Researcher: The target is a homing endonuclease LAGLIDADG domain-containing protein from Hadesarchaea archaeon B3_Hades, possibly one domain of it: MKALTGYEQGFLEGVIDGEGHLYAYESRQQKKWTHWHVGLSIANNSKKLLEKVEQIVGKGSWICKNGKSWELRYSSNTLRWLLPQLNLIVNREKKEKILKILSILKHGRNRFTPSYDNRIRAILSIKSP

The starting binder is a 112-residue nanobody: EVQLVESGGGLVQAGGSLRLSCVASGIIFKDNTLAWYRQPPGNERDWVATIFKEYTIYADSVKGRFTVSRDNAKNTLYLQMNSLEPEDTATYYCWDGKNRIWGQGTLVTVSS

How does it sit, numbering each chain sequentially?

Modeller: All structures and binding effects here are predicted, not measured. The binder's framework residues Y37, D46, W47 and W102 gather around the target's N-terminal M1 and A3, with W47 also against target R80 and W81. In CDR2, F52, K53, Y55 and I57 line the target helix spanning E96 to S103. In CDR3, W95 rests on target Q85, and R100 reaches target Q9 and E13. Each mutant is compared with its parent, the best design so far.

Researcher: What does Y58->D do in the binder's CDR2?

Modeller: The tyrosine only grazes target R80. Predicted affinity increases, and this mutant becomes the parent. D58 has no lasting contact, but the backbone of binder T56 gains a hydrogen bond to target S103, so the benefit may be indirect.

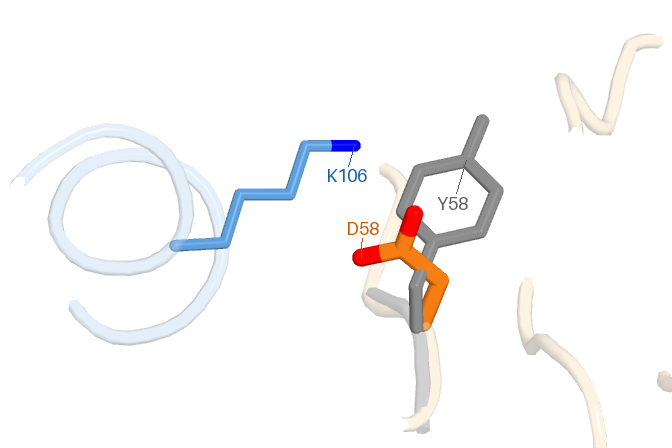
Y58->D near target K106, with the old side chain gray, the new one orange and target residues blue. The close-ups each come from a single predicted structure, whose polar contacts are dashed; the text counts only contacts that most of the models share.

Researcher: And G97->V/N99->R in CDR3?

Modeller: G97 brushes target N87, while N99 has no regular partner. The mutant ranks higher, and both substitutions are kept. V97 packs against target Q85, and R99 stays free. Binder Y37, D60 and W95 gain contacts with target K2, N77 and A3 respectively, though others go, including Y37's hydrogen bond to Q85. Valine's added packing may help, but neither substitution can be credited alone.

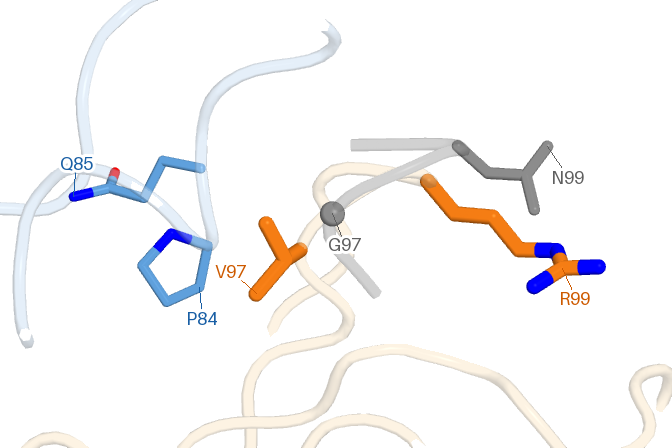
G97->V/N99->R with target P84 and Q85.

Researcher: What about T33->K in CDR1?

Modeller: In this parent, T33 only skims target P84. The predicted effect is negative, so threonine stays. The new lysine lies close to target K95, and the like charges probably repel.

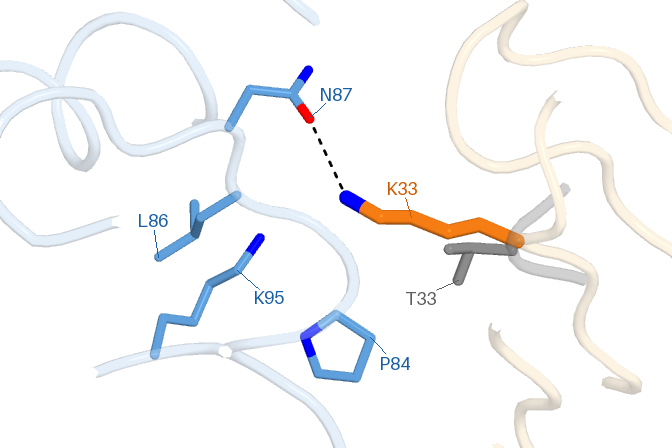
T33->K among target P84, L86, N87 and K95.

Researcher: How does I57->R/R100->T fare?

Modeller: I57 in CDR2 lies against target R80, P84 and S103. R100 in CDR3 rests on target T5 and hydrogen-bonds to Q9 and the L4 backbone. Predicted affinity falls sharply, and no reliable placement emerges for the mutant. Putting a positive charge beside target R80 could hurt, as could losing R100's bonds, but the two cannot be separated here.

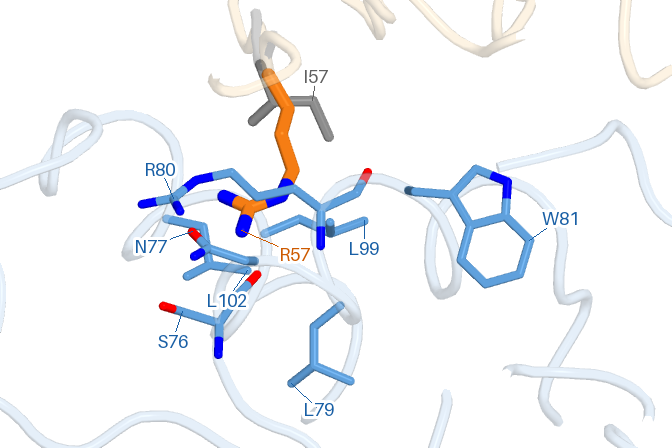
I57->R, overlaid on the parent's pose, with target residues including N77, R80, W81 and L99.

Researcher: What happens with Y55->M/D58->E, both in CDR2?

Modeller: Y55 leans on target K100 and S103, and D58 in this parent hydrogen-bonds to target H107, including through its own backbone. The mutant is inferior by the score. M55 keeps the tyrosine's partners, whereas E58 has no persistent contact. The longer acid may fit H107 poorly, or methionine may pack less well than a ring.

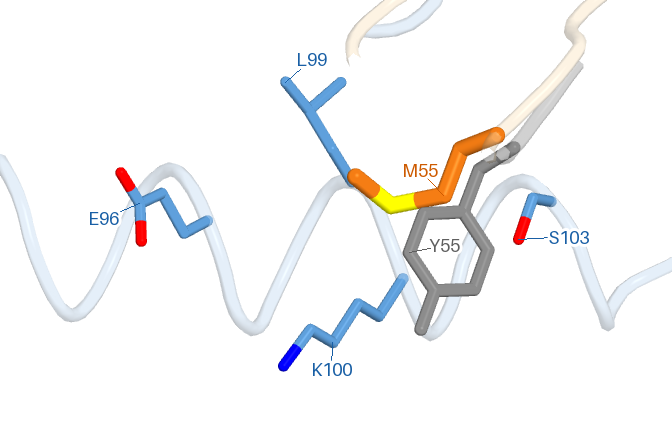
Y55->M beside target E96, L99, K100 and S103.

Researcher: And Y55->P alone?

Modeller: This replaces the same ring on target K100 and S103. The mutant ranks far lower. P55 makes no sustained contact, binder I57 leaves target R80, and binder D60 loses its hydrogen bond to target N77. Proline removes the aromatic surface and may also distort the loop by restricting its backbone.

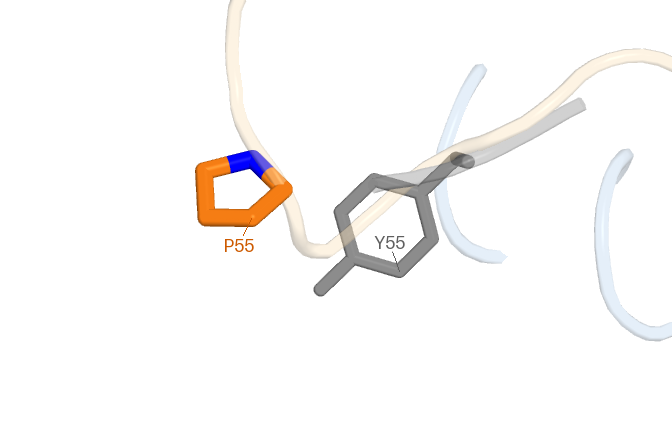
Y55->P, with the parent overlaid on the mutant's pose and no target residue near enough to draw.

Researcher: What does the reversion D58->Y do?

Modeller: The aspartate is hydrogen-bonded to target H107. Predicted affinity decreases. Y58 merely grazes target R80, and both the D60 bond to target N77 and binder K53's salt bridge to target E96 disappear. Aspartate thus beats tyrosine in both backgrounds, perhaps by letting nearby residues settle better.

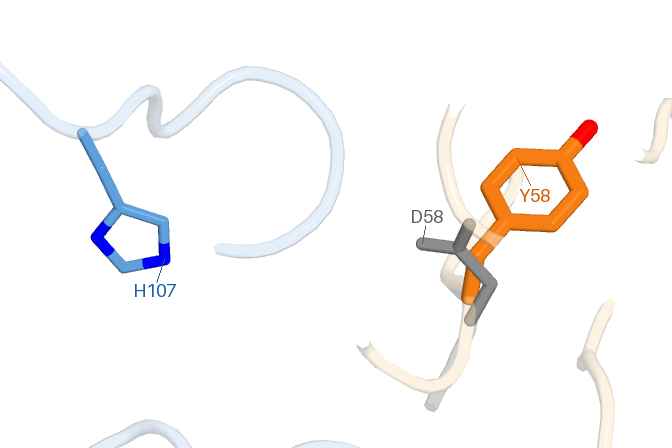
D58->Y next to target H107.

Researcher: And D58->F?

Modeller: Starting from the same bonds to target H107, the predicted effect is negative. F58 only brushes target R80. Binder F52 picks up target K100, but D60 again lets go of target N77. Since both rings lose to aspartate, tyrosine's hydroxyl is unlikely to be the problem.

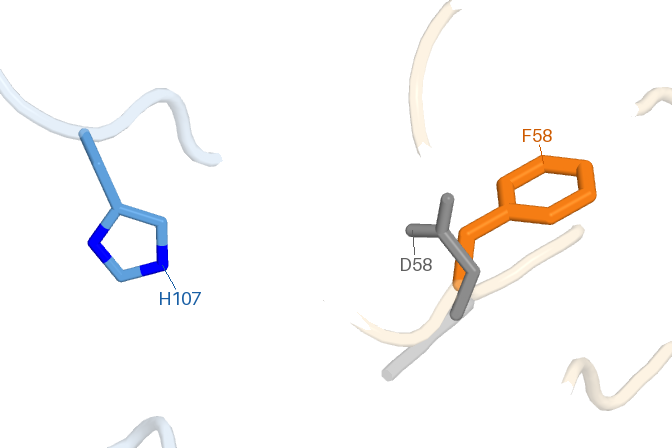
D58->F next to target H107.

Researcher: In CDR3, what comes of R100->G?

Modeller: The arginine engages target L4, T5 and Q9. Predicted affinity falls steeply, and the binder has no dependable modelled position. Glycine has no side chain to supply those contacts, which suggests that R100 is an anchor.

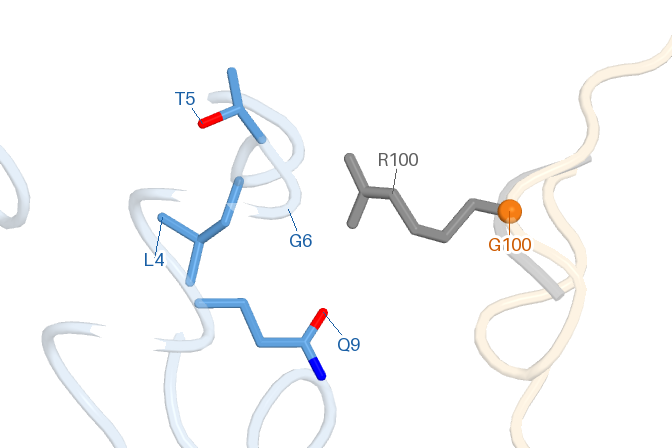
R100->G, overlaid on the parent's pose, with target L4, T5, G6 and Q9.

Researcher: How about R100->S?

Modeller: The same hydrogen bonds to target L4 and Q9 and packing on T5 are involved. The mutant is far inferior by the score, and its placement is too uncertain to describe. Serine can hydrogen-bond, but is probably too short to span this gap.

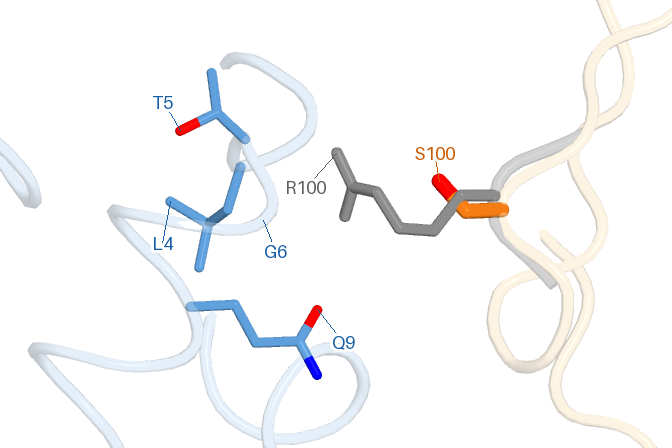
R100->S, overlaid on the parent's pose, with target L4, T5, G6 and Q9.

Researcher: What does F52->W do in CDR2?

Modeller: F52 sits against target L99. Predicted affinity rises, and this mutant becomes the parent. W52 keeps L99 and also covers target E96 and K100. The larger ring probably spans more of the helix face, where even charged side chains offer nonpolar stems to pack against.

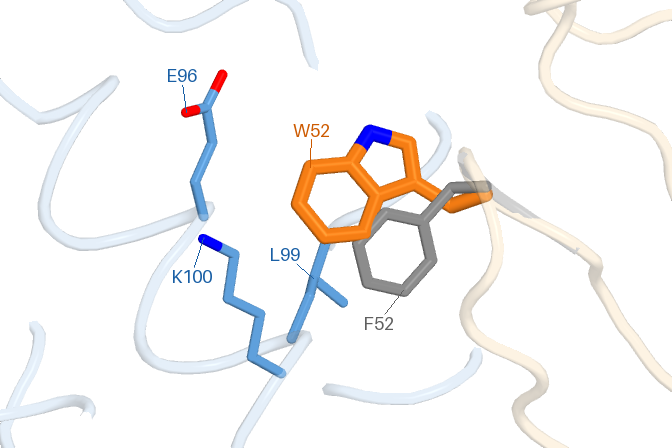
F52->W with target E96, L99 and K100.

Researcher: With W52 present, what does Y55->P do?

Modeller: Y55 still rests on target K100 and S103. The mutant ranks lower. Proline again has no stable contact, and W52 loses its packing on K100, so the tyrosine may both touch the helix and help position the tryptophan.

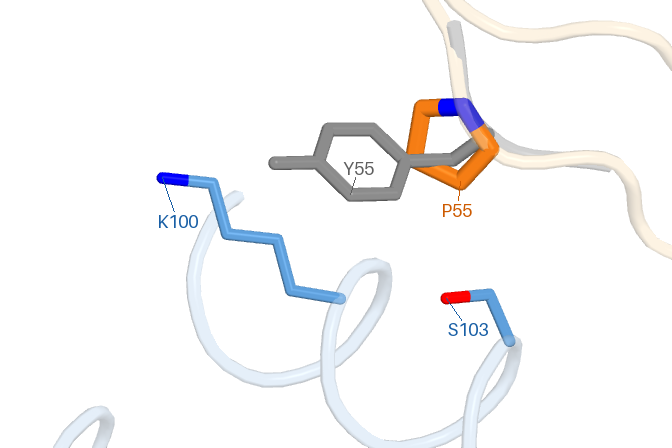
Y55->P with target K100 and S103.

Researcher: And R100->S on this parent?

Modeller: R100 still meets target L4, T5 and Q9. Predicted affinity decreases greatly. S100 finds no lasting partner, the binder shifts, and D60's bond to target N77 is lost. The extra CDR2 packing apparently cannot make up for the arginine.

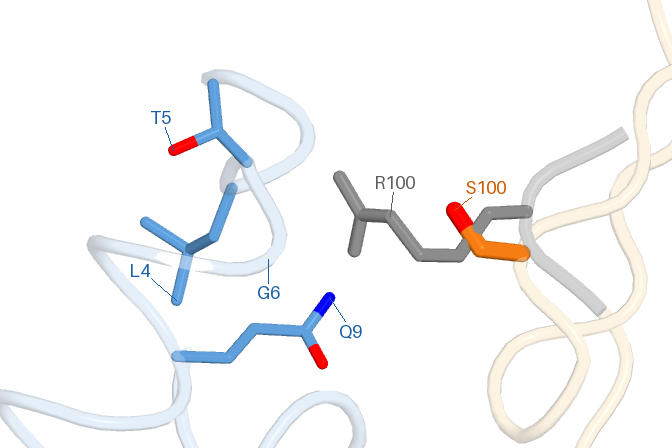
R100->S with target L4, T5, G6 and Q9.

Researcher: What about D58->S/R100->H?

Modeller: D58 now only skims target R80, K106 and H107, while R100 has its usual partners. The predicted effect is negative. S58 grazes R80, and H100 keeps target T5 and Q9 but misses the L4 backbone. Binder T33, Y37 and D60 gain contacts, while W52 loses target K100. Histidine seems a partial stand-in for arginine, though either substitution could carry the cost.

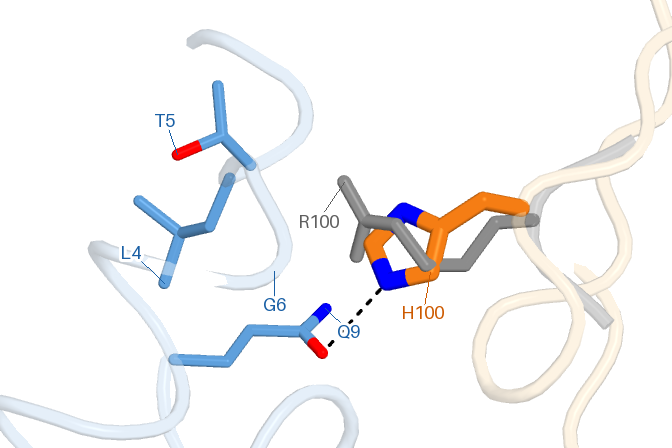
R100->H with target L4, T5, G6 and Q9.

Researcher: How does W52->F/Y55->A fare?

Modeller: Between them, these CDR2 rings cover target E96, L99, K100 and S103. The mutant ranks much lower. F52 retains only L99, A55 hardly reaches S103, and D60's bond to target N77 goes. Shrinking both side chains probably leaves too little surface against the helix.

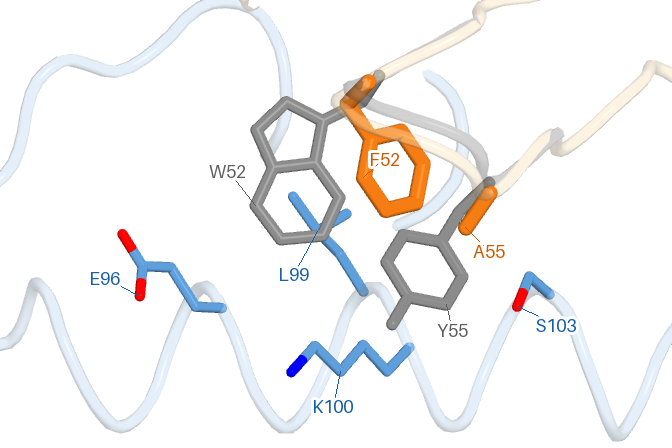
W52->F/Y55->A with target E96, L99, K100 and S103.

Researcher: And R100->L?

Modeller: The arginine bonds to target L4 and Q9 and lies on T5. Predicted affinity falls. L100 lightly touches target L4, G6 and Q9. Binder I57 gains target L102, and D60 trades target N77 for H107. Leucine's bulk may explain why it costs less than serine, but its side chain cannot form hydrogen bonds.

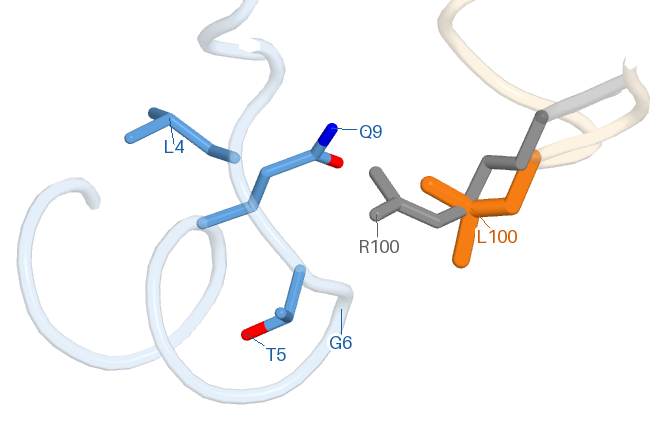
R100->L with target L4, T5, G6 and Q9.

Researcher: Which design is best overall?

Modeller: The one carrying F52->W/Y58->D/G97->V/N99->R. It ranks far higher than the start, and its interface is predicted with confidence.

Its sequence is: EVQLVESGGGLVQAGGSLRLSCVASGIIFKDNTLAWYRQPPGNERDWVATIWKEYTIDADSVKGRFTVSRDNAKNTLYLQMNSLEPEDTATYYCWDVKRRIWGQGTLVTVSS

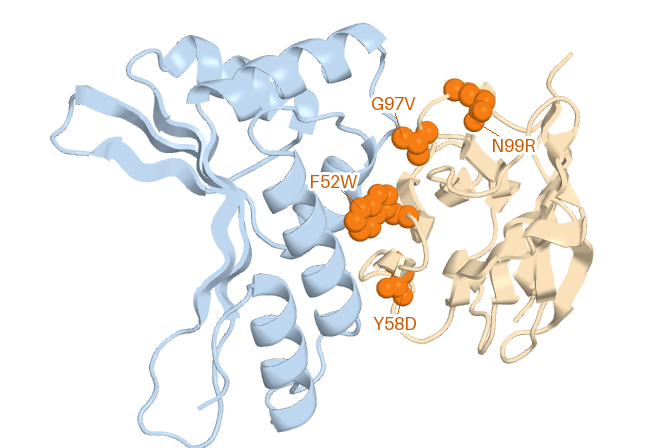
The final complex, with the target pale blue, the binder pale orange and side chains that differ from the start as orange spheres.

Researcher: What does this target want from a binder?

Modeller: The predictions favor a long hydrogen-bond donor at binder position 100, with arginine the best tried, reaching target Q9 and the L4 backbone. They favor large aromatics, W52 and Y55, on the target helix from E96 to S103, and aspartate over an aromatic at 58, although its contacts vary.

Binder I57 packs against target R80 and L99, and V97 against Q85, but neither position is tested alone. The unchanged framework also contributes, with Y37, D46, W47 and W102 around the target's N-terminus and D60 bonded to target N77.

The predictions argue against shortening binder residue 100, putting proline at 55, shrinking 52 and 55 together, or placing lysine at 33 beside target K95.